# Side-chain replacements in a nanobody against a surface-adhesin protein E-like domain

A binding site that mixes aromatic and aliphatic side chains with charged ones poses a chemical problem: a binder must cover the nonpolar surface without stripping water from polar groups it cannot pair. The target here, a surface-adhesin protein E-like domain-containing protein from Enterobacterales, presented such a site across its strands and adjoining loops. All statements about binding were inferred from computed structures, and nothing was measured.

Target sequence: MKFPLWLMFFLLTGCALKNTTSPDTPAKKPAGLIKLLSDDHAINYADLRMVSMYQGNSHLRRFYTINNYKETKRISSQPPVYVNSSRMINVINCDKNQRSVMGWTLFTKPYAEGDIIYAKPDIGQWESFPPKSIIGMLAQLVCKIPADRLNPEPGQDIRKPLLDN

Starting nanobody (VHH) sequence: QVQLQESGGGLVQAGGSLRVSCAASGRTIGLYNMAWFRQAPGKEREFLAAMAWDGSTDYGDSVRGRFTISRDYAKNSVDLQLDGLRPEDTAVYYCAARLGPMLRRSAESYEYWGQGTQVTVSS

Predicted complex (target, then binder):
Amino acid sequence: MKFPLWLMFFLLTGCALKNTTSPDTPAKKPAGLIKLLSDDHAINYADLRMVSMYQGNSHLRRFYTINNYKETKRISSQPPVYVNSSRMINVINCDKNQRSVMGWTLFTKPYAEGDIIYAKPDIGQWESFPPKSIIGMLAQLVCKIPADRLNPEPGQDIRKPLLDN
Amino acid sequence: QVQLQESGGGLVQAGGSLRVSCAASGRTIGLYNMAWFRQAPGKEREFLAAMAWDGSTDYGDSVRGRFTISRDYAKNSVDLQLDGLRPEDTAVYYCAARLGPMLRRSAESYEYWGQGTQVTVSS
């Protein structure tokens, strides 16, 4: 029985790595995000479902805000890395009516979804806010929650970010 | 660590324009809030302009409308365009960088600093 002499040469097709993010497929807004404002840059949301104490202090109220960027943000060229949302840790001092942002996380998809690109606590700065501002209204909401009805304070996220610190 | 080096300072006549540049090395500037400050002899550092990692900007009141901050990811640099210069704009101009979610106006908030570039405006 004769073997065929015609062995096909197989070229390995290079599998391109999938993009780290794509805004082409619209993401659905998760339930429980409250739109605060929209400008040319981003749509800002509050997540008031997860209000907690900050560092065990019942006078400090911790909650997330999220920026959904209207245009993908490129923050690295090699490797190419694109940010579509950020999530910030907000803390309200209910005694002094001050706010501080104590950390942030960057995400590949809108609504703080997808891969974590970068995450770090920050040394916050306490800033007063007008009572009739968006932050003033949020402070009224989060400060009225009885301490025994607050969510547990979130732990550290153990997922590895895409970018080194 | 990010390292910063300013350039583009010099002597210019009143009413003129100048562009100062801040080249960053060691890390991409994409995660950093970048700012420009200036300091004249015997005065405190003055906030001029900042650009957050996400592209948001802030300007000091004394320079709003005259100075424009911009950045270039390919060059890993942040520039400040100085228009309508006056003799009181004479100072050493400093670039600074801060890793964090928020822009800051206070010099104490910034971790990394360049060596400065002199801008002198003659009458």
């Amino acid at each position: 029985m004769k073997f065929p002499l015609w062995l096909m040469f197989f070229l390995l097709t290079g599998c391109a790595l999938k993009n780290t993010t794509s805004p082409d497929t619209p993401a659905k807004k998760p339930a429980g995000l409250i739109k605060l404002l929209s400008d040319d840059h981003a749509i800002n949301y509050a997540d008031l479902r997860m209000v907690s104490m900050y560092q065990g202090n019942s006078h400090l109220r911790r909650f997330y805000t999220i920026n959904n960027y209207k245009e993908t943000k490129r923050i690295s060229s090699q490797p190419p890395v694109y940010v579509n949302s950020s999530r910030m840790i907000n803390v309200i001092n209910c005694d002094k009516n001050q706010r501080s942002v104590m950390g942030w996380t960057l995400f590949t998809k809108p609504y703080a979804e997808g891969d974590i690109i970068y995450a770090k606590p920050d040394i916050g700065q306490w800033e007063s806010f007008p009572p009739k501002s968006i932050i003033g209204m949020l402070a009224q909401l989060v400060c009225k929650i009885p301490a025994d009805r607050l969510n547990p304070e979130p732990g550290q996220d153990i997922r590895k970010p895409l970018l080194d610190n | 660590q990010v390292q910063l080096q300013e350039s583009g300072g010099g002597l210019v006549q009143a009413g003129g324009s100048l562009r100062v540049s801040c080249a960053a090395s060691g890390r991409t500037i994409g995660l950093y809030n970048m700012a420009w400050f200036r300091q004249a002899p015997g005065k405190e550092r003055e906030f001029l302009a900042a650009m957050a990692w996400d592209g948001s900007t802030d300007y000091g009141d004394s320079v709003r409308g005259r100075f424009t901050i911009s950045r270039d990811y390919a060059k890993n640099s942040v520039d400040l365009q100085l228009d309508g210069l006056r003799p009181e704009d004479t100072a050493v101009y400093y670039c600074a960088a801060r890793l964090g979610p928020m822009l800051r106006r206070s010099a104490e908030s910034y971790e990394y600093w360049g060596q400065g570039t002199q801008v002198t405006v003659s009458s």

Residues are numbered sequentially along each chain, not by an antibody scheme. At each step, replacements were made in the incumbent, the best binder so far, and the variant was compared with it.

## The CDR3 loop and the CDR1 edge

The first step combined Gly100→Met and Pro101→Ile in CDR3. Gly100 had grazed target Trp104 and Asp122, while Pro101 had rested against both and against target Met88 and Val101. With these replacements, predicted binding suffered greatly, and the starting design was kept. The variant could not be placed reliably on the target. The larger side chains may have lacked room, or the loop may have needed the backbone geometry of glycine and proline.

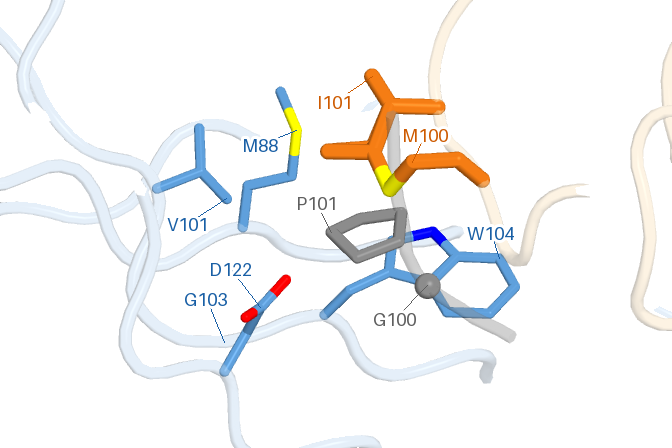
Gly100→Met and Pro101→Ile near target Met88, Val101, Trp104 and Asp122, with old side chains gray, new ones orange and target residues blue. In every panel, a dashed line is a polar contact in that particular model; a bond that most other predictions lack is treated as absent in the text.

The next step paired Thr28→Leu in CDR1 with Ser109→Asp in CDR3. The old residues had made only light contact, with target Ile75 and Gln125 respectively. As a result of the pair, predicted affinity increased, and the variant became the incumbent. Leu28 lay against target Tyr118 and Leu163, and Asp109 hydrogen-bonded to target Gln125. Binder Arg104 gained a salt bridge to target Glu127, whereas binder Arg98 lost its bridge to target Asp122, and binder Pro101 drew away from target Val101 and Asp122. Added nonpolar burial and the new polar pairings could each have contributed.

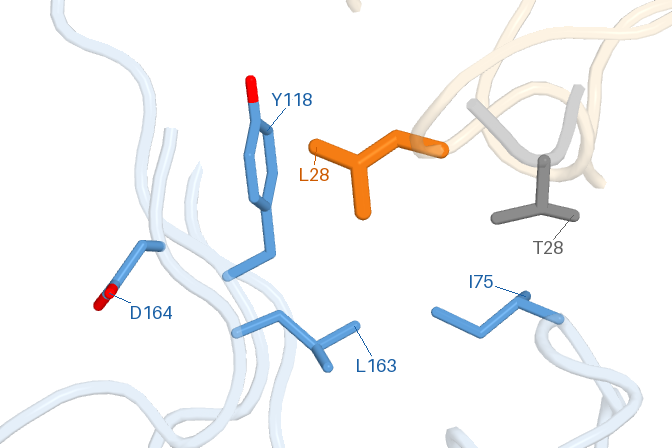
Thr28→Leu with target Ile75, Tyr118, Leu163 and Asp164.

## Contacts across the strands and loops

Arg27→Ile and Leu99→Glu followed. Arg27 had hydrogen-bonded to the backbone of target Asp164 and Asn165, and Leu99 had leaned on target Trp104 and Lys120. On this prediction, the pair would make binding weaker, and it was dropped. Ile27 found no lasting partner, while Glu99 formed a salt bridge with target Lys120 and a hydrogen bond with target Tyr118. Elsewhere, binder Tyr73 engaged target Arg74 and Ile75, but binder Leu28 lost its packing. The new contacts apparently did not repay those given up in CDR1 or the cost of partly burying a charge.

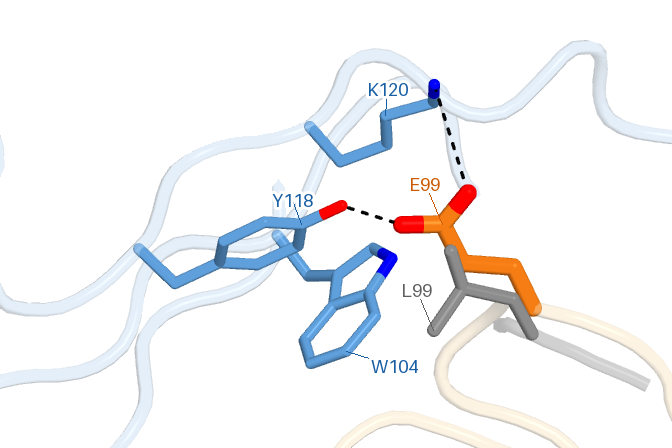
Leu99→Glu with target Trp104, Tyr118 and Lys120.

Asp54→Ile in CDR2 was then tried with Pro101→Gly. Asp54 had hydrogen-bonded to target Tyr69 and, through its backbone, to target Lys73; Pro101 had covered target Met88 and Trp104. These replacements were expected to weaken the complex and were not kept. Ile54 touched the same neighbours without the hydrogen bonds, and Gly101 only skimmed target Trp104 and Asp122. Lost polar pairing, thinner packing or a more flexible loop could account for the decline.

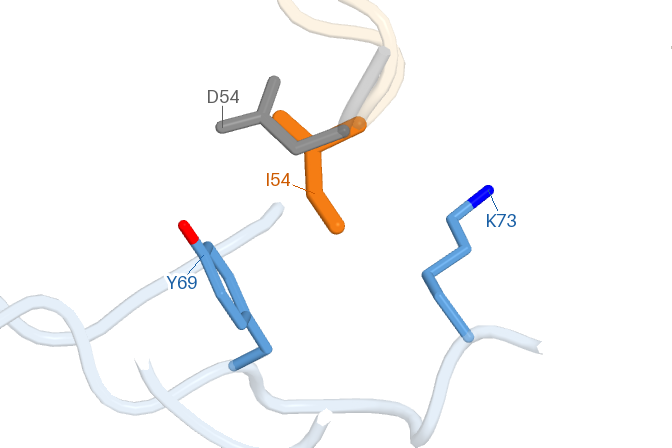
Asp54→Ile with target Tyr69 and Lys73.

Arg27→Val and Leu28→Glu changed adjacent CDR1 residues, the first bonded to the target's terminal backbone and the second seated on target Tyr118 and Leu163. For this variant, the modelled strength of binding shrank sharply, and the incumbent stayed. The binder shifted on the target: Val27 made no stable contact, Glu28 lay against target Arg74, and binder Asp54 parted from target Tyr69. Valine's side chain cannot donate hydrogen bonds and a carboxylate suits a nonpolar patch poorly, so either change may have unseated the loop.

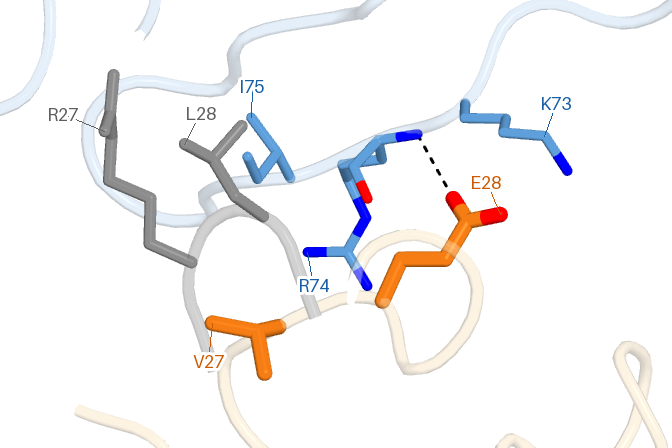
Arg27→Val and Leu28→Glu near target Lys73, Arg74 and Ile75, with the old binder laid onto the new pose.

## The CDR3 flanks and target Gln125

The following step made Leu99→Ile and Asp109→Ala. Leu99 had contacted target Trp104 and Lys120, and Asp109 had hydrogen-bonded to target Gln125. Following these replacements, the modelled complex showed essentially unchanged binding, so the incumbent was retained. Ile99 settled against target Tyr118 and Lys120, and Ala109 had no regular partner. A similar aliphatic side chain seemed to serve at position 99, and the hydrogen bond from position 109 appeared dispensable.

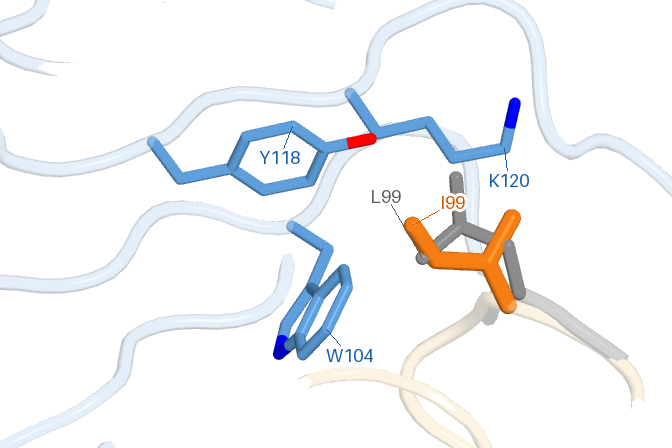
Leu99→Ile with target Trp104, Tyr118 and Lys120.

Ser106→Gly altered a residue with no persistent target contact, while Asp109→Ser restored the starting residue opposite target Gln125. As for this pair, predicted binding was largely unaffected, and neither replacement was adopted. Neither new residue engaged the target steadily. This suggested that the earlier gain owed more to binder Leu28 than to Asp109, although neither was tested alone.

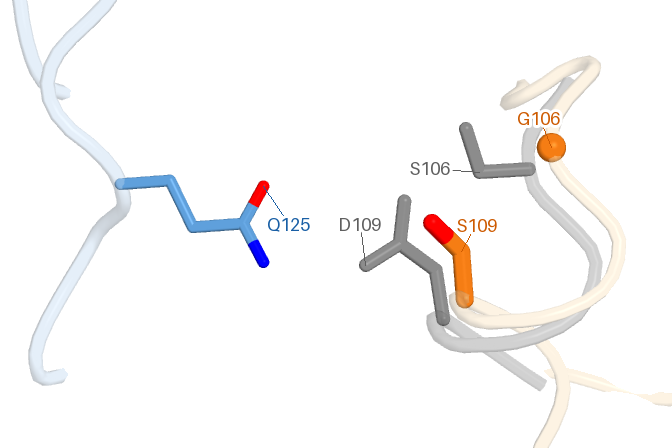
Ser106→Gly and Asp109→Ser with target Gln125.

Arg98→Gly came with Asp109→Asn. In the incumbent, Arg98 had no lasting contact and Asp109 held its bond to target Gln125. As a result of these replacements, computed affinity held about level, and the incumbent remained. Gly98 stayed out of contact, and Asn109 merely brushed target Gln125. Neither charge seemed necessary, plausibly because water competes well for polar groups at the rim of an interface.

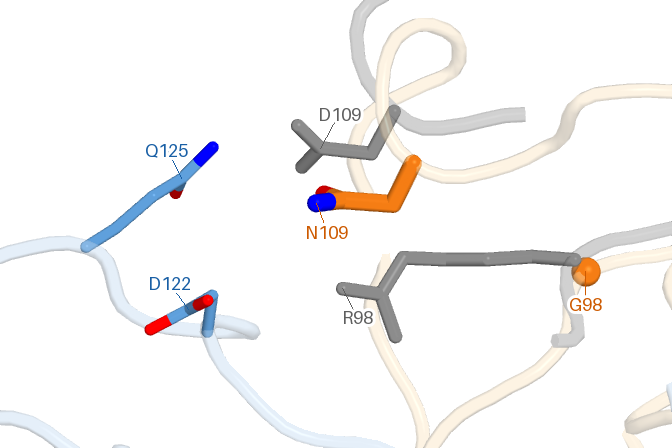
Arg98→Gly and Asp109→Asn with target Asp122 and Gln125.

## The rim of the interface

Leu28→Asp and Asp109→Leu exchanged the chemistry of two positions, one facing target Tyr118 and Leu163 and the other target Gln125. On this prediction, the exchange would make binding weaker, and it was set aside. Asp28 turned to hydrogen-bond with target Ser76 and Ser77, and Leu109 rested on target Gln125. Some starting CDR3 contacts returned, but binder Arg27 lost its bond to target Asp164, as did binder Asp54 to target Tyr69. As with glutamate earlier, an acid at position 28 left the nonpolar patch, a likely cost, though Leu109 could also have played a part.

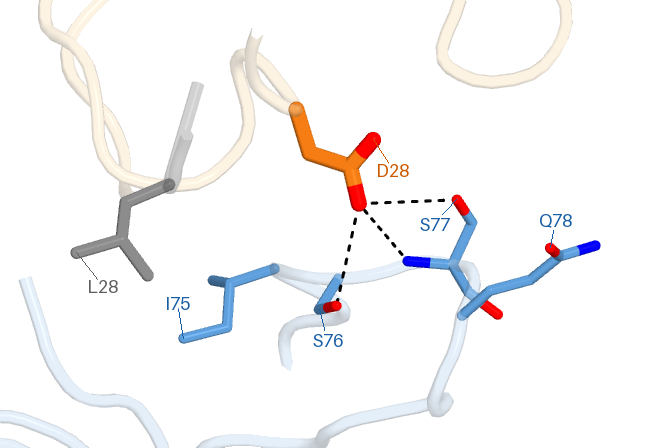
Leu28→Asp near target Ile75, Ser76, Ser77 and Gln78, with the old binder laid onto the new pose.

Ser56→Glu in CDR2 was combined with Arg98→Lys. Ser56 had lightly touched target His41, and Arg98 had no steady partner. The pair was expected to strengthen the complex, and both replacements passed into a new incumbent. Neither Glu56 nor Lys98 made a lasting target contact, and binder Trp53 lost its packing against target Val83. The contacts did not explain the gain.

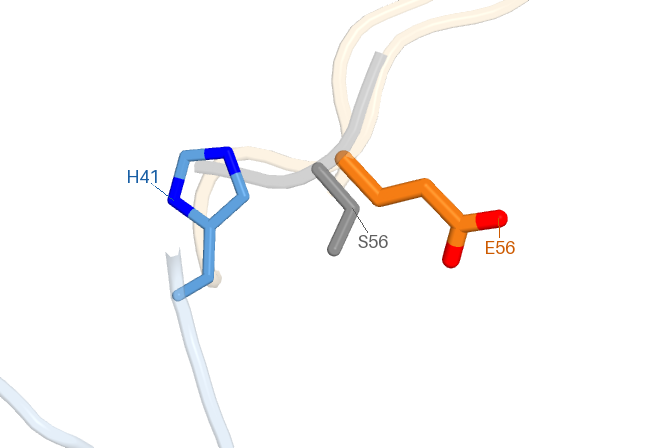
Ser56→Glu with target His41.

## CDR3 against target Trp104

Pro101→Met and Asp109→Glu lengthened two side chains. Pro101 had sat on target Met88 and Trp104, and Asp109 had bonded to target Gln125. For this variant, the predicted strength of binding shrank severely, and it was discarded. Met101 reached target Val101 and Trp104, while Glu109 lacked a partner. Binder Leu99 lost its packing with target Trp104, and binder Arg104 its bond to target Gln125. Isoleucine, glycine and methionine at position 101 had all accompanied declines, suggesting that proline's compact, rigid ring helped to position the loop.

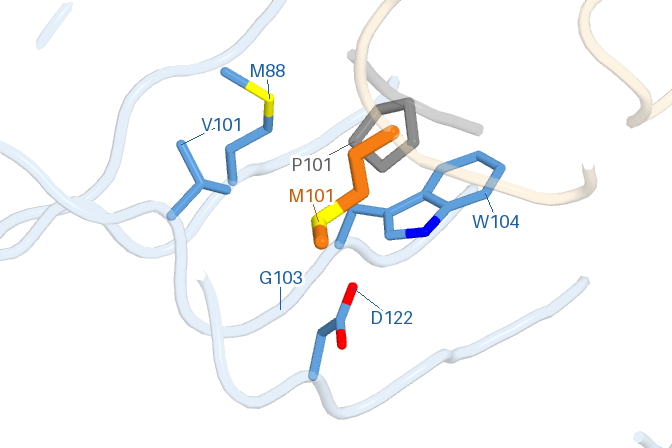
Pro101→Met with target Met88, Val101, Trp104 and Asp122.

Gly100→Lys was next made alongside Asp109→Asn. Gly100 had lain just within reach of target Trp104 and Lys120, with Asp109 again bonded to target Gln125. Following these replacements, the complex showed greatly impaired binding in the prediction, and the incumbent stood. No dependable arrangement of the chains emerged. Asn109 had been tolerated in an earlier pairing, so lysine was the likelier cause, perhaps through crowding or repulsion from target Lys120. Crowding would also fit the earlier Met100 variant.

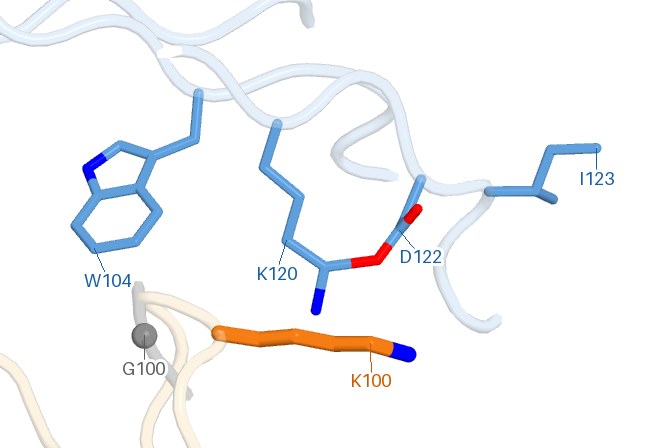
Gly100→Lys near target Trp104, Lys120, Asp122 and Ile123, with the variant laid onto the earlier design's pose.

## CDR1 against target Ile75 and Tyr118

Leu28→Tyr and Leu31→Tyr put aromatic rings into CDR1. Leu28 had contacted target Tyr118 and Leu163, and Leu31 had nestled among target Ile75, Trp104, Leu106 and Tyr118. With the tyrosines, computed binding suffered heavily, and the leucines were kept. The complex was too uncertain for contacts to be read. The longer, rigid side chains may not have fitted where leucine did, though their separate effects were unresolved.

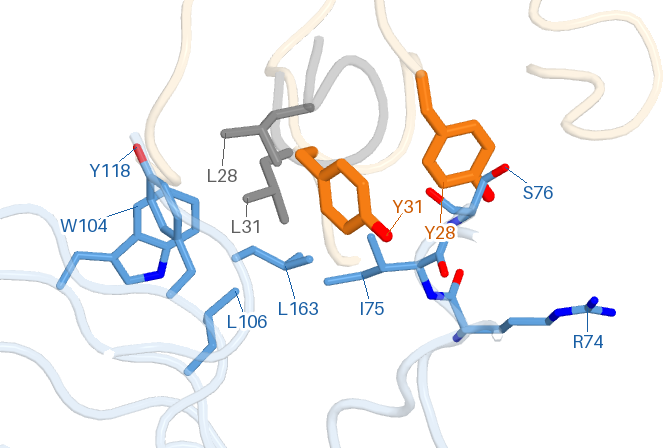
Leu28→Tyr and Leu31→Tyr near target Ile75, Trp104, Leu106, Tyr118 and Leu163, with the variant laid onto the earlier design's pose.

Leu31→Gly was paired with Arg104→Leu. Leu31 had occupied the same nonpolar cluster, while binder Arg104 had made a hydrogen bond to target Gln125 and a salt bridge to target Glu127. As a result of the pair, predicted affinity decreased steeply, and the variant was rejected. Its position on the target was undetermined. Glycine probably left the cluster unfilled, and the loss of arginine's polar contacts may have added to the effect.

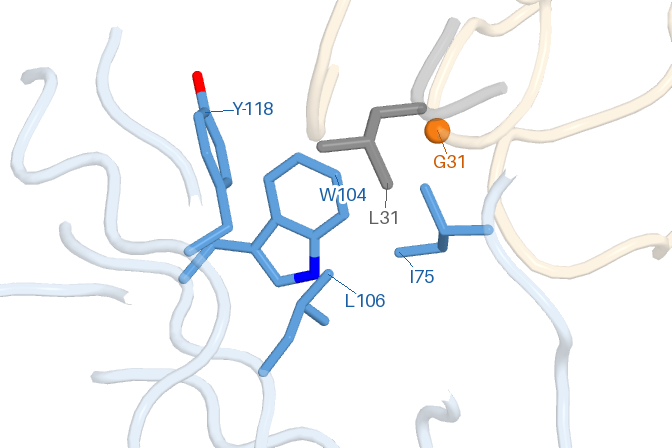
Leu31→Gly near target Ile75, Trp104, Leu106 and Tyr118, with the variant laid onto the earlier design's pose.

Leu31→Gln changed the residue in that cluster again, this time with Gly55→Asn at a CDR2 position that had no regular target contact. On this prediction, the pair would make binding much weaker, and it was not carried forward. No trustworthy placement was obtained. Glutamine is close to leucine in size, so burying its polar amide was a plausible penalty, although replacing Gly55 might also have disturbed CDR2.

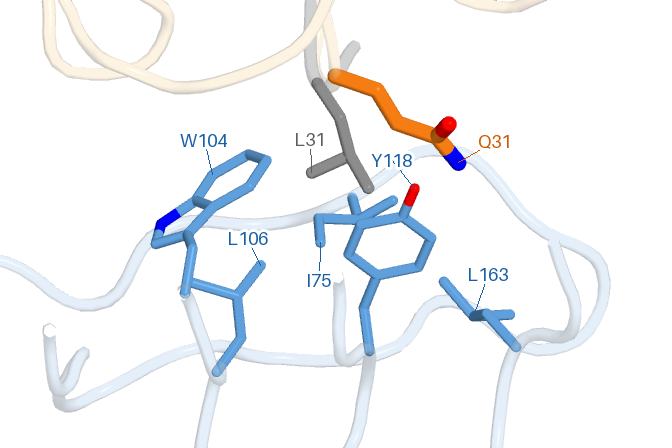
Leu31→Gln near target Ile75, Trp104, Leu106 and Tyr118, with the variant laid onto the earlier design's pose.

## Polar contacts of CDR2 and CDR3

Asp54→Gly and Asp109→Ser removed two carboxylates. Asp54 had packed against and hydrogen-bonded to target Tyr69 and Lys73, and Asp109 had bonded to target Gln125. These replacements were expected to weaken the complex, and the incumbent was retained. Gly54 only grazed target His41 and Lys73, and Ser109 had no stable partner. The backbone of binder Gly55 gained a bond to target His41, while binder Arg104 lost its bond to target Gln125. Since Ser109 had been tolerated before, the likelier cost lay in the missing hydrogen bonds at position 54, which the Ile54 variant had also lacked.

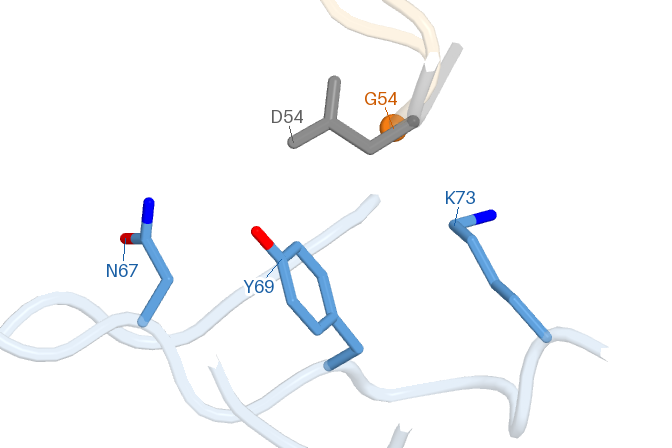
Asp54→Gly with target Asn67, Tyr69 and Lys73.

Arg104→Gln and Asp109→Gln substituted neutral amides for charged groups. Both old residues had bonded to target Gln125, and the arginine had also paired with target Glu127. For this variant, the computed strength of binding persisted at about the same level, and the incumbent stayed. Both glutamines made only glancing contact, and binder Arg27 lost its bond to target Asn165. The polar contacts around target Gln125 therefore appeared to add little net stability.

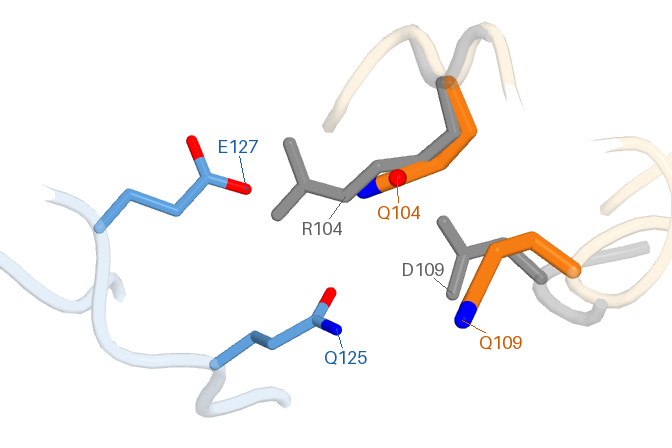
Arg104→Gln and Asp109→Gln with target Gln125 and Glu127.

## The whole interface

The best design overall carried Thr28→Leu, Ser56→Glu, Arg98→Lys and Ser109→Asp. It was predicted to bind far better than the starting nanobody, and its interface was modelled with confidence.

Final sequence: QVQLQESGGGLVQAGGSLRVSCAASGRLIGLYNMAWFRQAPGKEREFLAAMAWDGETDYGDSVRGRFTISRDYAKNSVDLQLDGLRPEDTAVYYCAAKLGPMLRRSAEDYEYWGQGTQVTVSS

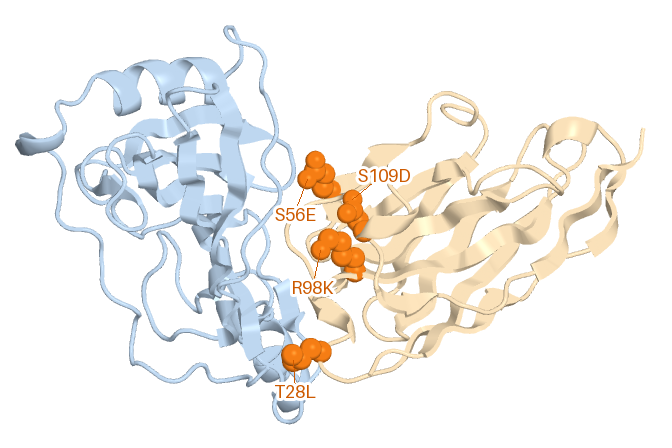
The final complex, with the target pale blue, the binder pale orange and side chains that differ from the start as orange spheres.

Because replacements came in pairs, preferences at single positions remained inferences. The predictions favored a binder that covered the target's nonpolar surface with medium-sized aliphatic side chains: Leu31 among target Ile75, Trp104, Leu106 and Tyr118; Leu28 on target Tyr118 and Leu163; and leucine or isoleucine at position 99. They also favored keeping the compact Gly100 and Pro101 of CDR3 beside target Trp104. Binder Trp53, on target Tyr69, Trp104 and Leu106, and binder Met102, on target Val101, completed the packing but were never varied.

Among polar contacts, the predictions favored binder Asp54 bonded to target Tyr69 and binder Arg27 bonded to the target's terminal backbone. Binder positions 98, 104, 106 and 109 accepted at least some substitutes, and Glu56 with Lys98 was favored for no evident structural reason. The changes to avoid, on these predictions, were acids at binder position 28, aromatic, polar or absent side chains at 31, bulk at 100, and the loss of proline at 101 or of hydrogen bonding at 27 and 54.